Researcher: How does a small helical protein grip a sheet where greasy side chains, which favor burial, lie among polar and charged ones that need water or a partner? That is the problem at this site on a SnoaL-like domain protein from Roseobacteraceae.

The target sequence is: MPPKVIRKAEGRARHEARAEDIALALMGVGPLPCDMFAVDATWERGTEVPAAGRSAIVKIFEDLTAPDTITVDQVVSHGKAASVSGRLTRGTQSRIFCHVIRHTNETATKIAQVVSFEHSGGRNGI

The starting 65-residue minibinder is: MSIIERFFEELIRFALDIKDDDDDDNEEEIERLKELASSNYEYARESGDEEGARLFKKLIEFASQ

Here is the predicted structure of the unmutated complex.
Amino acid sequence: MPPKVIRKAEGRARHEARAEDIALALMGVGPLPCDMFAVDATWERGTEVPAAGRSAIVKIFEDLTAPDTITVDQVVSHGKAASVSGRLTRGTQSRIFCHVIRHTNETATKIAQVVSFEHSGGRNGI
Amino acid sequence: MSIIERFFEELIRFALDIKDDDDDDNEEEIERLKELASSNYEYARESGDEEGARLFKKLIEFASQ
């Protein structure tokens, strides 16, 4: 039976787990309550105009489709920000995704900004 | 104003925040960030993304200082 152990390292593990959950949701995997985003949060994820505001971000979530497989390779959390990178597949295509997630402050639970980079490699697993 | 330049700037800010904090976990955080940058660098090279490869290589170099 596992004992109850609470440490400062546990607090960091929670921040990494949160960042992982957020990143998975950004890629269409798993739920994320929309009120986790600040009302004026932004999401930049391409060459087009950033999504400005919670409402715009929610509309993007409605169009997301889950990949066939997804792996989170790196999670780094520090202060109010985190970086997450991993791999996903859709059919025969593989892609690497990455996000920088910034919260409003170190103690707040609201997401203020996401900047995502997706590699524009070839469709056949490049 | 490209998205990869914006992403690179945010990662540099993130790396600076880690380096500015004197905590035992910072070394592990920097190593994981270097792994992230290395994976993206290799993918960019294989995909012919010259700008991406250049910026991720710079990130690796910055994180190693």
């Amino acid at each position: 039976m596992p004992p109850k152990v609470i440490r400062k390292a546990e607090g960091r593990a929670r921040h990494e787990a949160r960042a992982e959950d957020i990143a998975l949701a950004l890629m269409g995997v798993g739920p994320l309550p929309c009120d986790m985003f600040a009302v004026d949060a932004t999401w930049e994820r391409g060459t087009e105009v950033p999504a400005a505001g919670r409402s715009a971000i929610v509309k993007i979530f409605e169009d997301l489709t889950a990949p066939d497989t997804i792996t989170v390779d790196q999670v780094v959390s520090h202060g109010k920000a985190a970086s997450v990178s991993g791999r996903l597949t859709r059919g025969t295509q593989s892609r690497i995704f990455c996000h920088v997630i910034r919260h409003t402050n170190e103690t707040a639970t609201k997401i203020a900004q996401v900047v995502s980079f997706e590699h524009s490699g070839g469709r056949n697993g490049i | 104003m490209s998205i990869i330049e914006r992403f690179f700037e945010e990662l540099i800010r993130f790396a600076l925040d880690i380096k500015d904090d004197d905590d035992d976990d910072n070394e592990e955080e920097i190593e994981r960030l270097k792994e992230l940058a290395s994976s993206n660098y290799e993918y960019a090279r294989e995909s012919g993304d010259e700008e991406g490869a250049r910026l991720f290589k710079k990130l690796i170099e910055f994180a190693s200082q």

Modeller: Every structure and binding outcome here comes from computation, and none from measurement. Each round changes the binder and is compared with the parent, the best design so far.

Researcher: Take R6E, F7V and E29N. In helix 1, R6 forms a salt bridge with target E44, and F7 rests against target C98, H99, V100, V115 and F117. In helix 2, E29 hydrogen-bonds to target H78. How is predicted binding affected?

Modeller: Negatively, by a wide margin. The variant has no reliable placement, so its contacts are unknown. Plausibly E6 repels target E44, though the other changes may contribute.

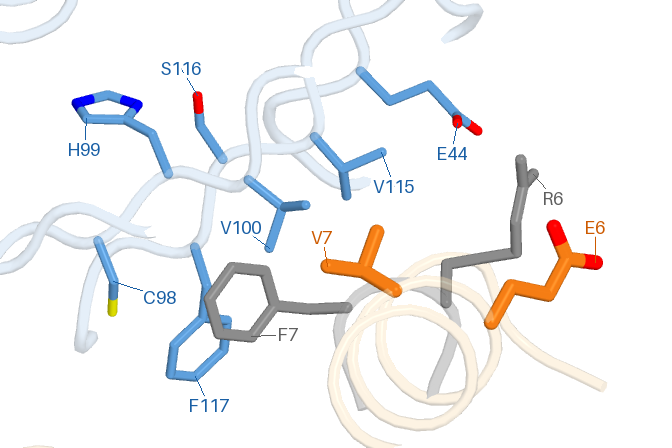
F7V and R6E overlaid on the parent's pose near target E44, V100 and F117, with old side chains gray, new ones orange and target residues blue. The close-ups each come from a single predicted structure, whose polar contacts are dashed; the text follows the consensus of the predictions, so the two can differ.

Researcher: Consider L16Q, E29K and N40L. L16 in helix 1 has no steady contact. In helix 2, E29 meets target V76 and H78, and N40 hydrogen-bonds to target S85 and H119. Is this variant predicted to bind more tightly than the parent?

Modeller: Yes, more tightly, and it becomes the parent. K29 keeps a hydrogen bond to target H78 and adds one to the S77 backbone, L40 lies against target I96 and F117, and Q16 stays uninvolved. Leucine probably suits that hydrophobic patch, but its contribution cannot be separated from the others.

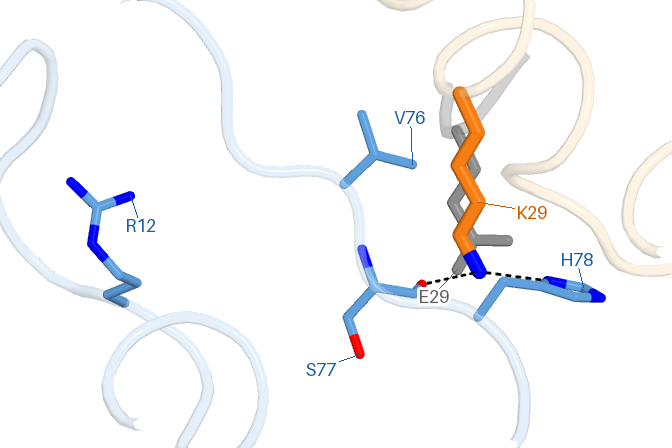
E29K beside target V76, S77 and H78.

Researcher: Now L36E, S39A and F56I. In helix 2, L36 touches target S85 and C98, and S39 grazes target I96. In helix 3, F56 meets target F117. Which way do you predict affinity shifts?

Modeller: Downward; it likely drops sharply. E36 hydrogen-bonds to target S83 and S85, while A39 and I56 make no lasting contact. Those bonds may not repay burying a charge, and losing the aromatic contact may add to the cost.

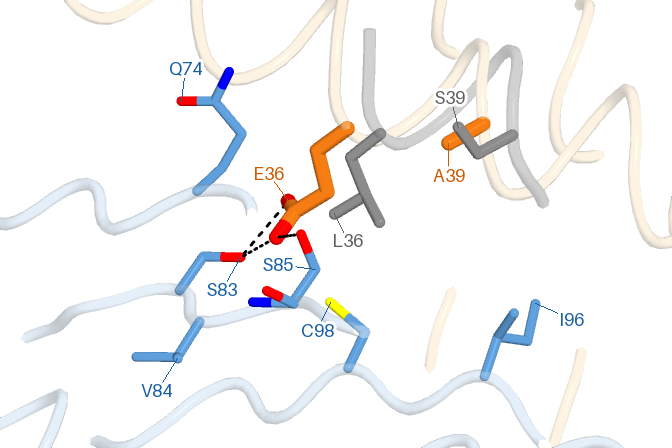
L36E and S39A near target S83, S85, I96 and C98.

Researcher: What about R13E, I18H and Y43E? In helix 1, R13 sits against the like-charged target R102, and I18 against target H78. Y43 in helix 2 covers target R95, I96, S120 and G121. Does the modelled complex tighten or loosen?

Modeller: It loosens greatly, with no dependable binding arrangement. Reversing the charge beside target R102 looks attractive on paper, but there are no contacts to show why the combination fails.

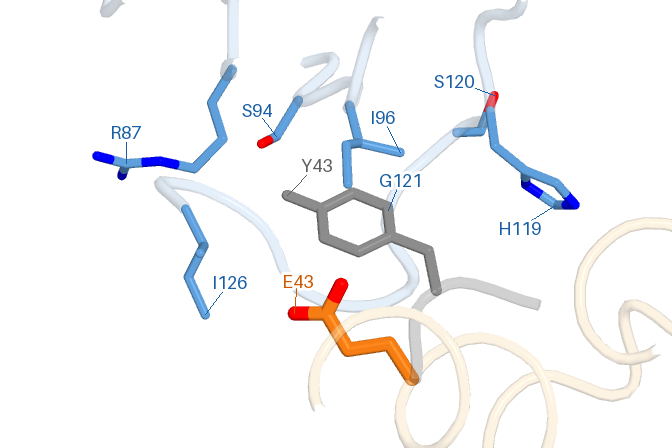
Y43E overlaid on the parent's pose near target R87, I96 and H119.

Researcher: Take F7A, F14L and L40F. F7 covers the target's V100 and F117 patch, F14 in helix 1 spans target V76, H78 and A81 to S83, and L40 meets target I96 and F117. Is the variant expected to bind less well?

Modeller: No, about as well, so the parent stays. A7 retains only target F117 and L14 only A81, while F40 spreads onto target F97, C98 and H119. The added ring may offset the packing lost elsewhere.

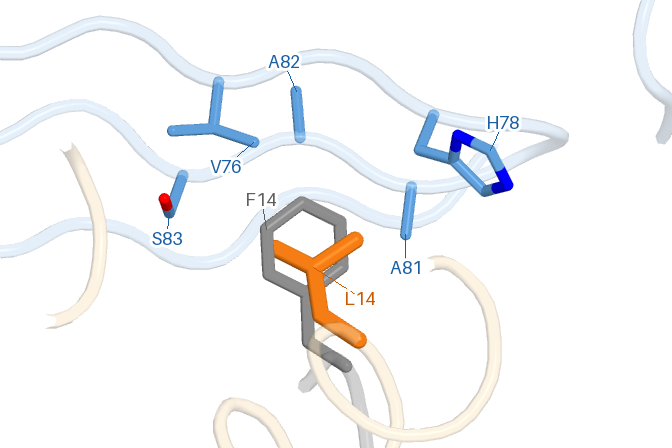
F14L beside target V76, H78, A81 and S83.

Researcher: Next are R6A, R32Q and Y43D. R6 pairs with target E44, R32 in helix 2 pairs with target E16, and Y43 lies over target I96 and its neighbors. How is computed binding affected?

Modeller: It isn't, really. Both arginine salt bridges go, but Q32 still touches target Q74 and V76, and D43 forms a bridge to target R87. That pairing may compensate, or the old bridges may be worth little.

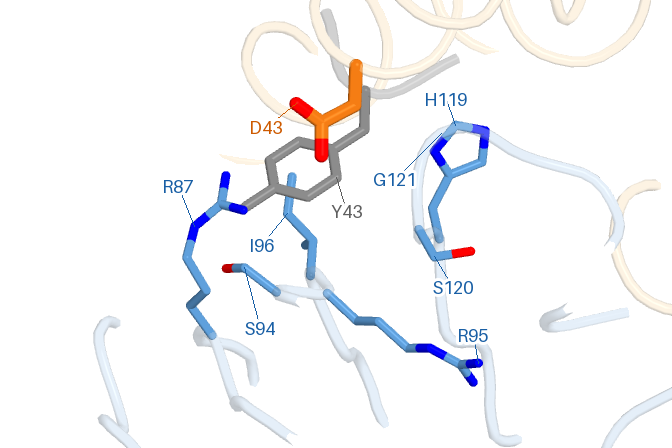
Y43D near target R87, R95 and I96.

Researcher: Consider E10Y, D17G and K29N. In helix 1, E10 forms a salt bridge with target R102, hydrogen-bonds to Q113 and touches V100 and V115. D17 has a backbone hydrogen bond with target H78, and K29 bonds to target S77 and H78. Is predicted binding tighter?

Modeller: No, far less tight. Y10 keeps only target V115, and N29 loses the bond to target H78, although G17 retains its own. Leaving target R102 without its acidic partner is a likely cost.

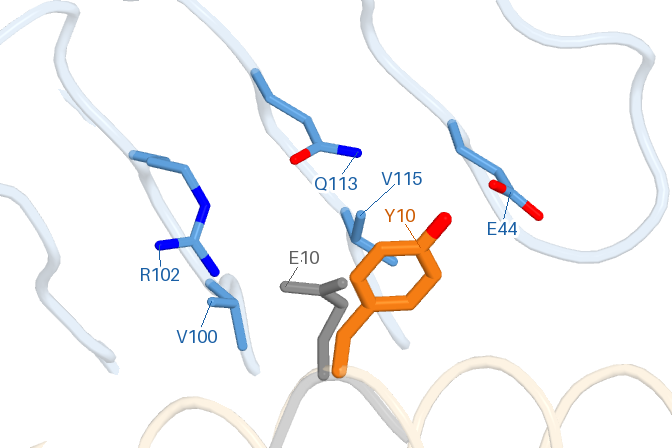
E10Y beside target V100, R102, Q113 and V115.

Researcher: Now F7A, I30L and Y43I. F7 meets target C98, V100, V115 and F117, I30 in helix 2 has no steady partner, and Y43 reaches target R95, I96, S120 and G121. Predict the direction of affinity.

Modeller: Downward; it likely drops. A7 merely brushes target V115 and F117, I43 touches target I96 and H119, and L30 stays uninvolved. Reduced packing may be responsible, with no F40 here to offset it.

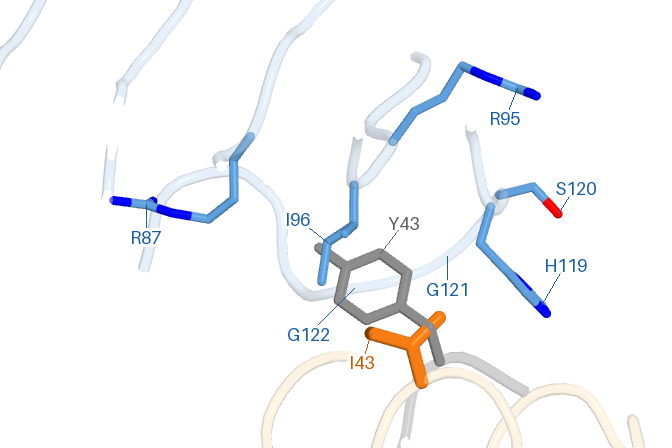
Y43I near target I96, H119 and S120.

Researcher: What of E10Q, Y43F and E46G? E10 pairs with target R102, Y43 covers the area around target I96, and E46 in helix 2 skims target G122 and R123. In the model, does the complex tighten or loosen?

Modeller: It loosens. Q10 keeps its packing but offers target R102 only a neutral hydrogen bond, suggesting that the charge matters. F43 touches target R95, I96 and H119. G46 has no steady contact, and glycine could also weaken the helix.

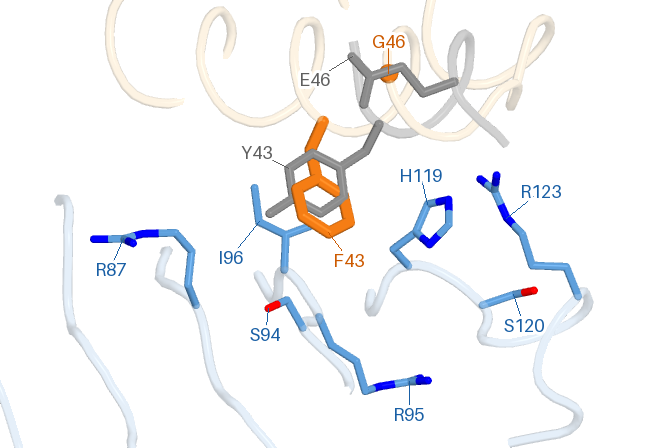
Y43F and E46G near target R95, I96, H119 and R123.

Researcher: Take F7T, E46D and D49S. F7 occupies the target's V100 and F117 patch, E46 skims target G122 and R123, and loop residue D49 hydrogen-bonds to target H119. Is the variant predicted to bind less well?

Modeller: No, about as well. T7 keeps only target F117, D46 remains peripheral, and S49 loses the bond. The contacts don't explain this tolerance, but a ring at binder position 7 appears dispensable even without F40.

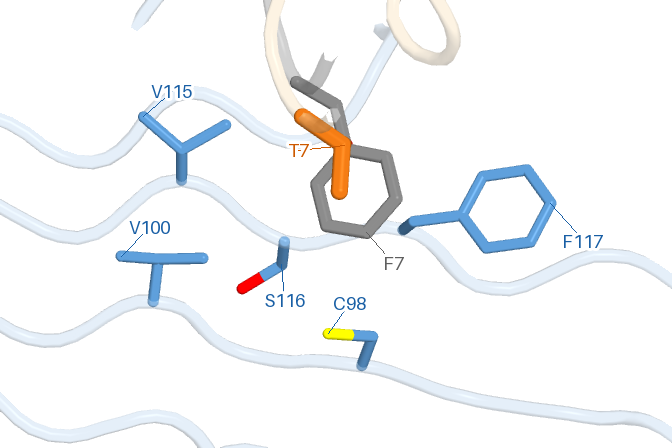
F7T beside target C98, V100, V115 and F117.

Researcher: Consider L11A, F14M and F56L. L11 in helix 1 touches target V100, F14 spans the target's H78 and A81 region, and F56 meets target F117. How is modelled binding affected?

Modeller: Very negatively. A11 and L56 lose steady contact, M14 touches target V76, S77, A81 and A82, and binder F7 loses target V115 and F117. Shrinking these hydrophobic residues together probably hollows the interface, and perhaps the binder's core.

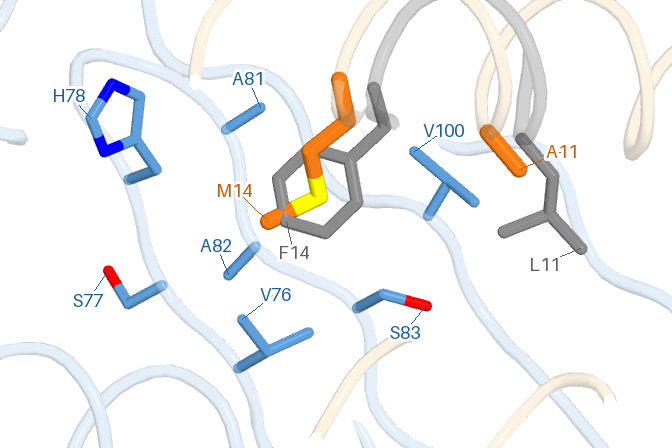
F14M and L11A near target V76, A81, A82 and V100.

Researcher: Now R6F, D21S and L36Q. R6 pairs with target E44, loop residue D21 hydrogen-bonds to target H78, and L36 rests on target S85 and C98. Is the variant expected to bind more tightly?

Modeller: No, less tightly. F6 keeps the packing without the salt bridge, and S21 hardly reaches target H78. Q36 hydrogen-bonds to target S83 and S85, but such bonds replace ones to water, so they may bring little net gain.

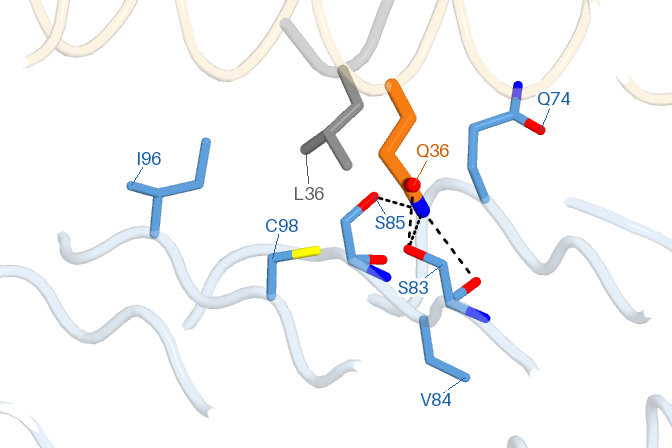
L36Q beside target Q74, S83, S85 and C98.

Researcher: Next are D23N, K29Y and Y43Q. Loop residue D23 grazes target H78, K29 bonds to target S77 and H78, and Y43 covers target I96 and its surroundings. Which way should predicted affinity move?

Modeller: Downward; it likely drops. N23 has no steady contact, Y29 leans on target H78 without lysine's hydrogen bonds, and Q43 keeps only target I96. Lost bonds and reduced coverage may both contribute.

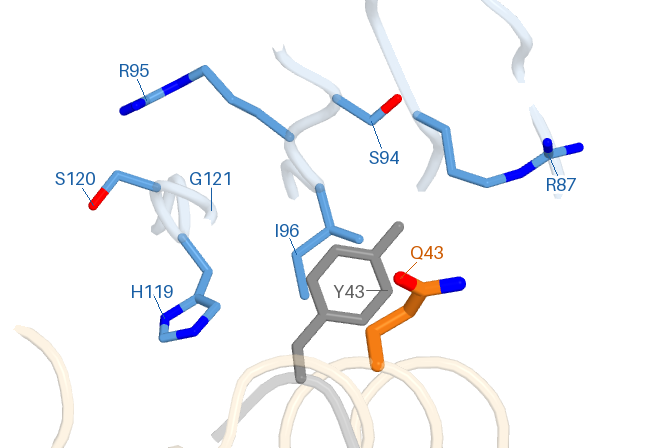
Y43Q near target R95, I96, S120 and G121.

Researcher: What about I3W, R6F and K29I? I3, early in helix 1, nestles against target E44, R45 and G46. R6 pairs with target E44, and K29 bonds to target S77 and H78. Does the computed complex tighten or loosen?

Modeller: It loosens greatly. W3 adds contact with target V115 and a bond to the S116 backbone, but F6 lacks the salt bridge, I29 scarcely reaches the target, and binder R32 loses its packing against target Q74 and V76. Losses along both helices may outweigh the additions.

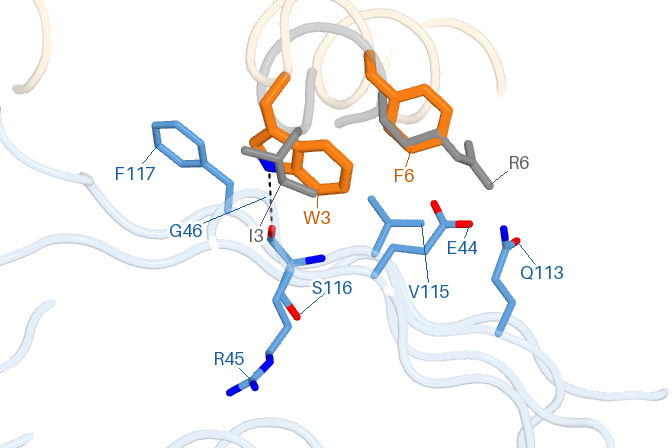
I3W and R6F near target E44, G46, V115 and S116.

Researcher: Take F14L, D23F and Y43A. F14 spans target V76, H78 and A81 to S83, D23 grazes target H78, and Y43 covers target R95, I96, S120 and G121. Is this variant predicted to bind less well?

Modeller: No, better, and it becomes the parent. L14 touches target S83, F23 lies against target H78, and A43 makes only glancing contact. Ring packing against histidine is a plausible gain, though no change is isolated and the smaller footprints of L14 and A43 don't explain an improvement.

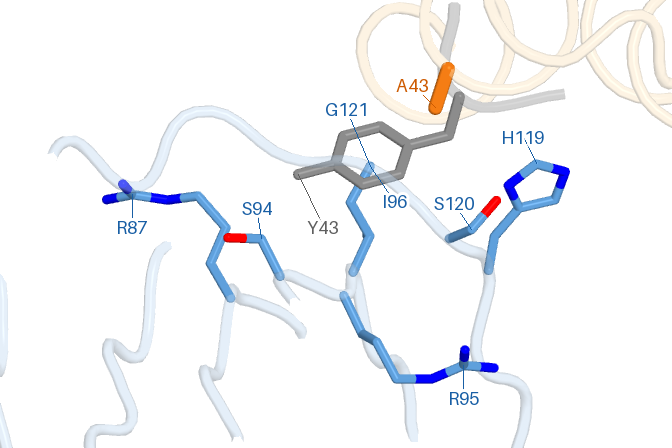
Y43A near target I96, H119, S120 and G121.

Researcher: Consider K29M, E35K and L36T, all in helix 2. K29 bonds to target S77 and H78, E35 bonds to target Q74, and L36 touches target S85 and C98. How is predicted binding affected?

Modeller: It isn't, really, and the parent stays. M29 rests against target V76 and S77, K35 touches target Q74, and T36 hydrogen-bonds to target S85. The exchanges between packing and hydrogen bonding may roughly cancel.

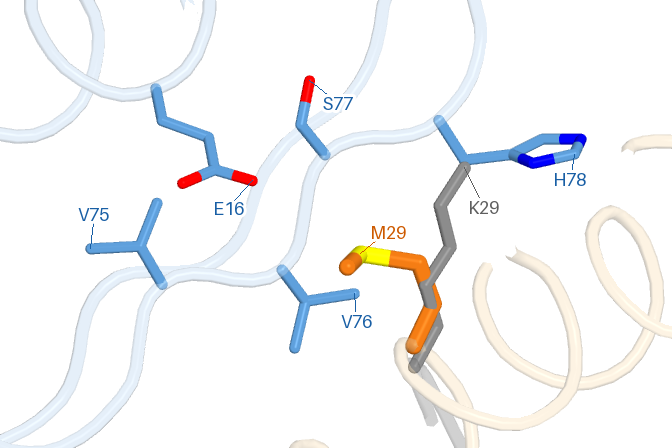
K29M beside target V76, S77 and H78.

Researcher: Now R6E, E35P and S47Q. R6 pairs with target E44, E35 bonds to target Q74, and S47 in helix 2 brushes target H119 and S120. Is modelled binding tighter than the parent's?

Modeller: No, far less tight, and no trustworthy placement emerges. E6 may again repel target E44, while proline, lacking a backbone amide hydrogen, may disrupt helix 2.

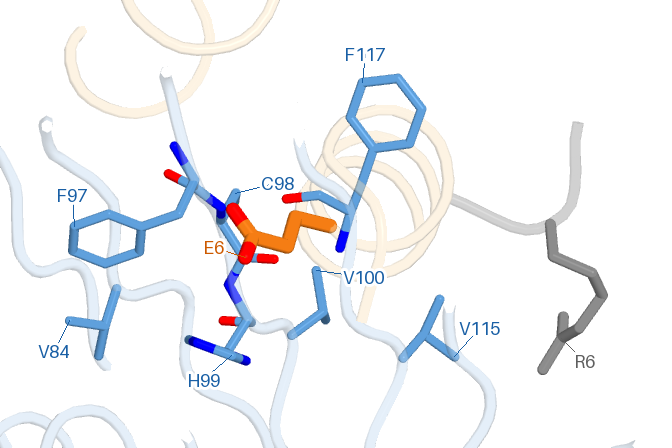
R6E overlaid on the parent's pose, with target C98, V100, V115 and F117.

Researcher: What of R6N, L14Y and D21E? R6 meets target E44 and V115, L14 touches target S83, and D21 bonds to target H78. Predict the shift in affinity.

Modeller: Downward; it likely falls steeply. N6 hardly reaches target E44, Y14 bonds to the target's V76 backbone, and E21 preserves the bond to target H78. Binder I3 loses target E44 and R45, and binder F7 loses target V100, suggesting that helix 1 sits less snugly.

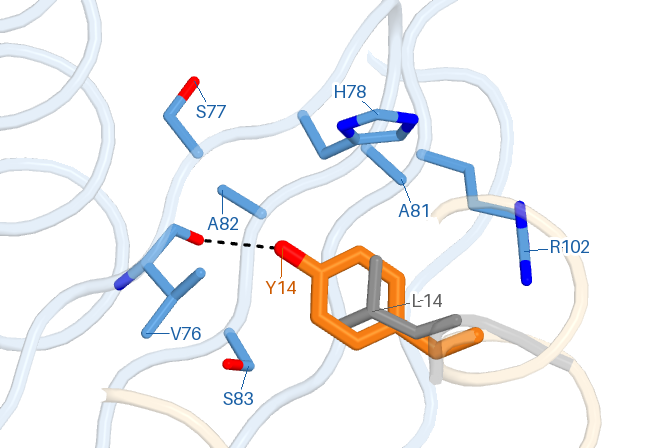
L14Y beside target V76, H78, A81 and A82.

Researcher: Take I3Q, R13K and A43G. I3 rests on target E44, R45 and G46, R13 lies against target R102, and A43 skims target I96 and its neighbors. Does the modelled complex tighten or loosen?

Modeller: It loosens greatly. Q3 bonds to the target's S116 backbone but keeps only G46 for packing. K13 and G43 make faint contact, and binder L40 loses target I96. Reduced packing and a more flexible helix 2 are both plausible causes.

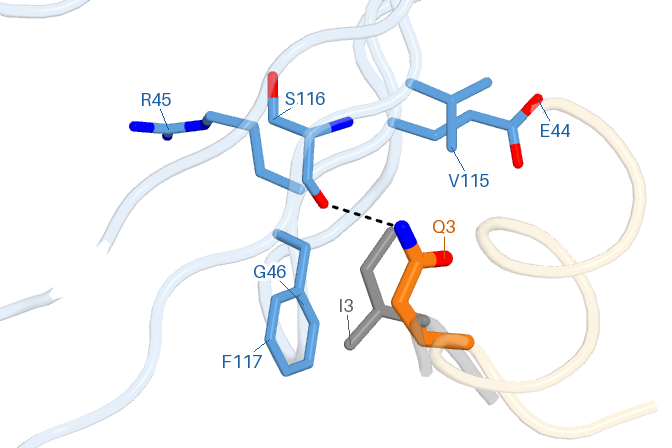
I3Q near target E44, R45, G46 and S116.

Researcher: Which design is best overall?

Modeller: The one carrying L16Q, E29K and N40L, followed by F14L, D23F and Y43A. It is predicted to bind far better than the start, with a confidently modelled interface.

Its sequence is: MSIIERFFEELIRLAQDIKDDDFDDNEEKIERLKELASSLYEAARESGDEEGARLFKKLIEFASQ

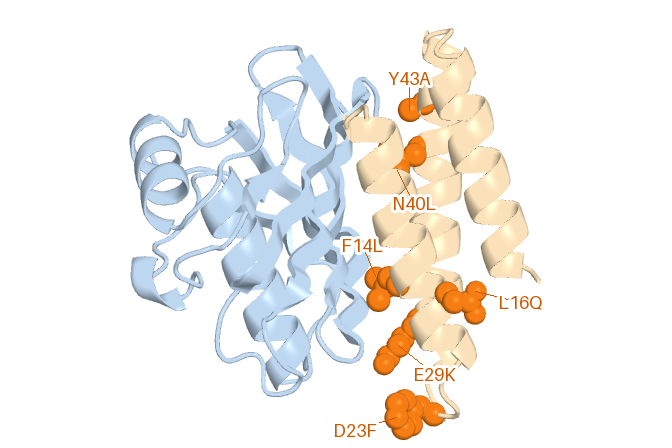
The final complex, with the target pale blue, the binder pale orange and side chains that differ from the start as orange spheres.

Researcher: What does this target want from a binder?

Modeller: The changes come in groups, so each preference is an inference. The predictions favor hydrophobic coverage: binder I3 against target E44 to G46, L11 on target V100, L40 on target I96 and F117, and an aromatic F56 on target F117. Binder F7 shares that surface, although smaller residues are sometimes tolerated.

Around this packing, they favor an acid at binder position 10 facing target R102. Position 29 suits a long, flexible lysine or methionine beside target V76 and S77, and position 23 may benefit from a ring against target H78. Binder R6 complements target E44, though alanine is tolerated in one combination. Large rings are unnecessary at binder positions 14 and 43, where leucine and alanine serve, and position 36 accepts leucine or threonine.

The predictions disfavor combinations that put glutamate at binder position 6 or 36, remove the charge at 10, replace I3 or F56, or introduce proline or glycine into the helices. An extra hydrogen bond does not reliably make up for the packing or charge pairing lost alongside it.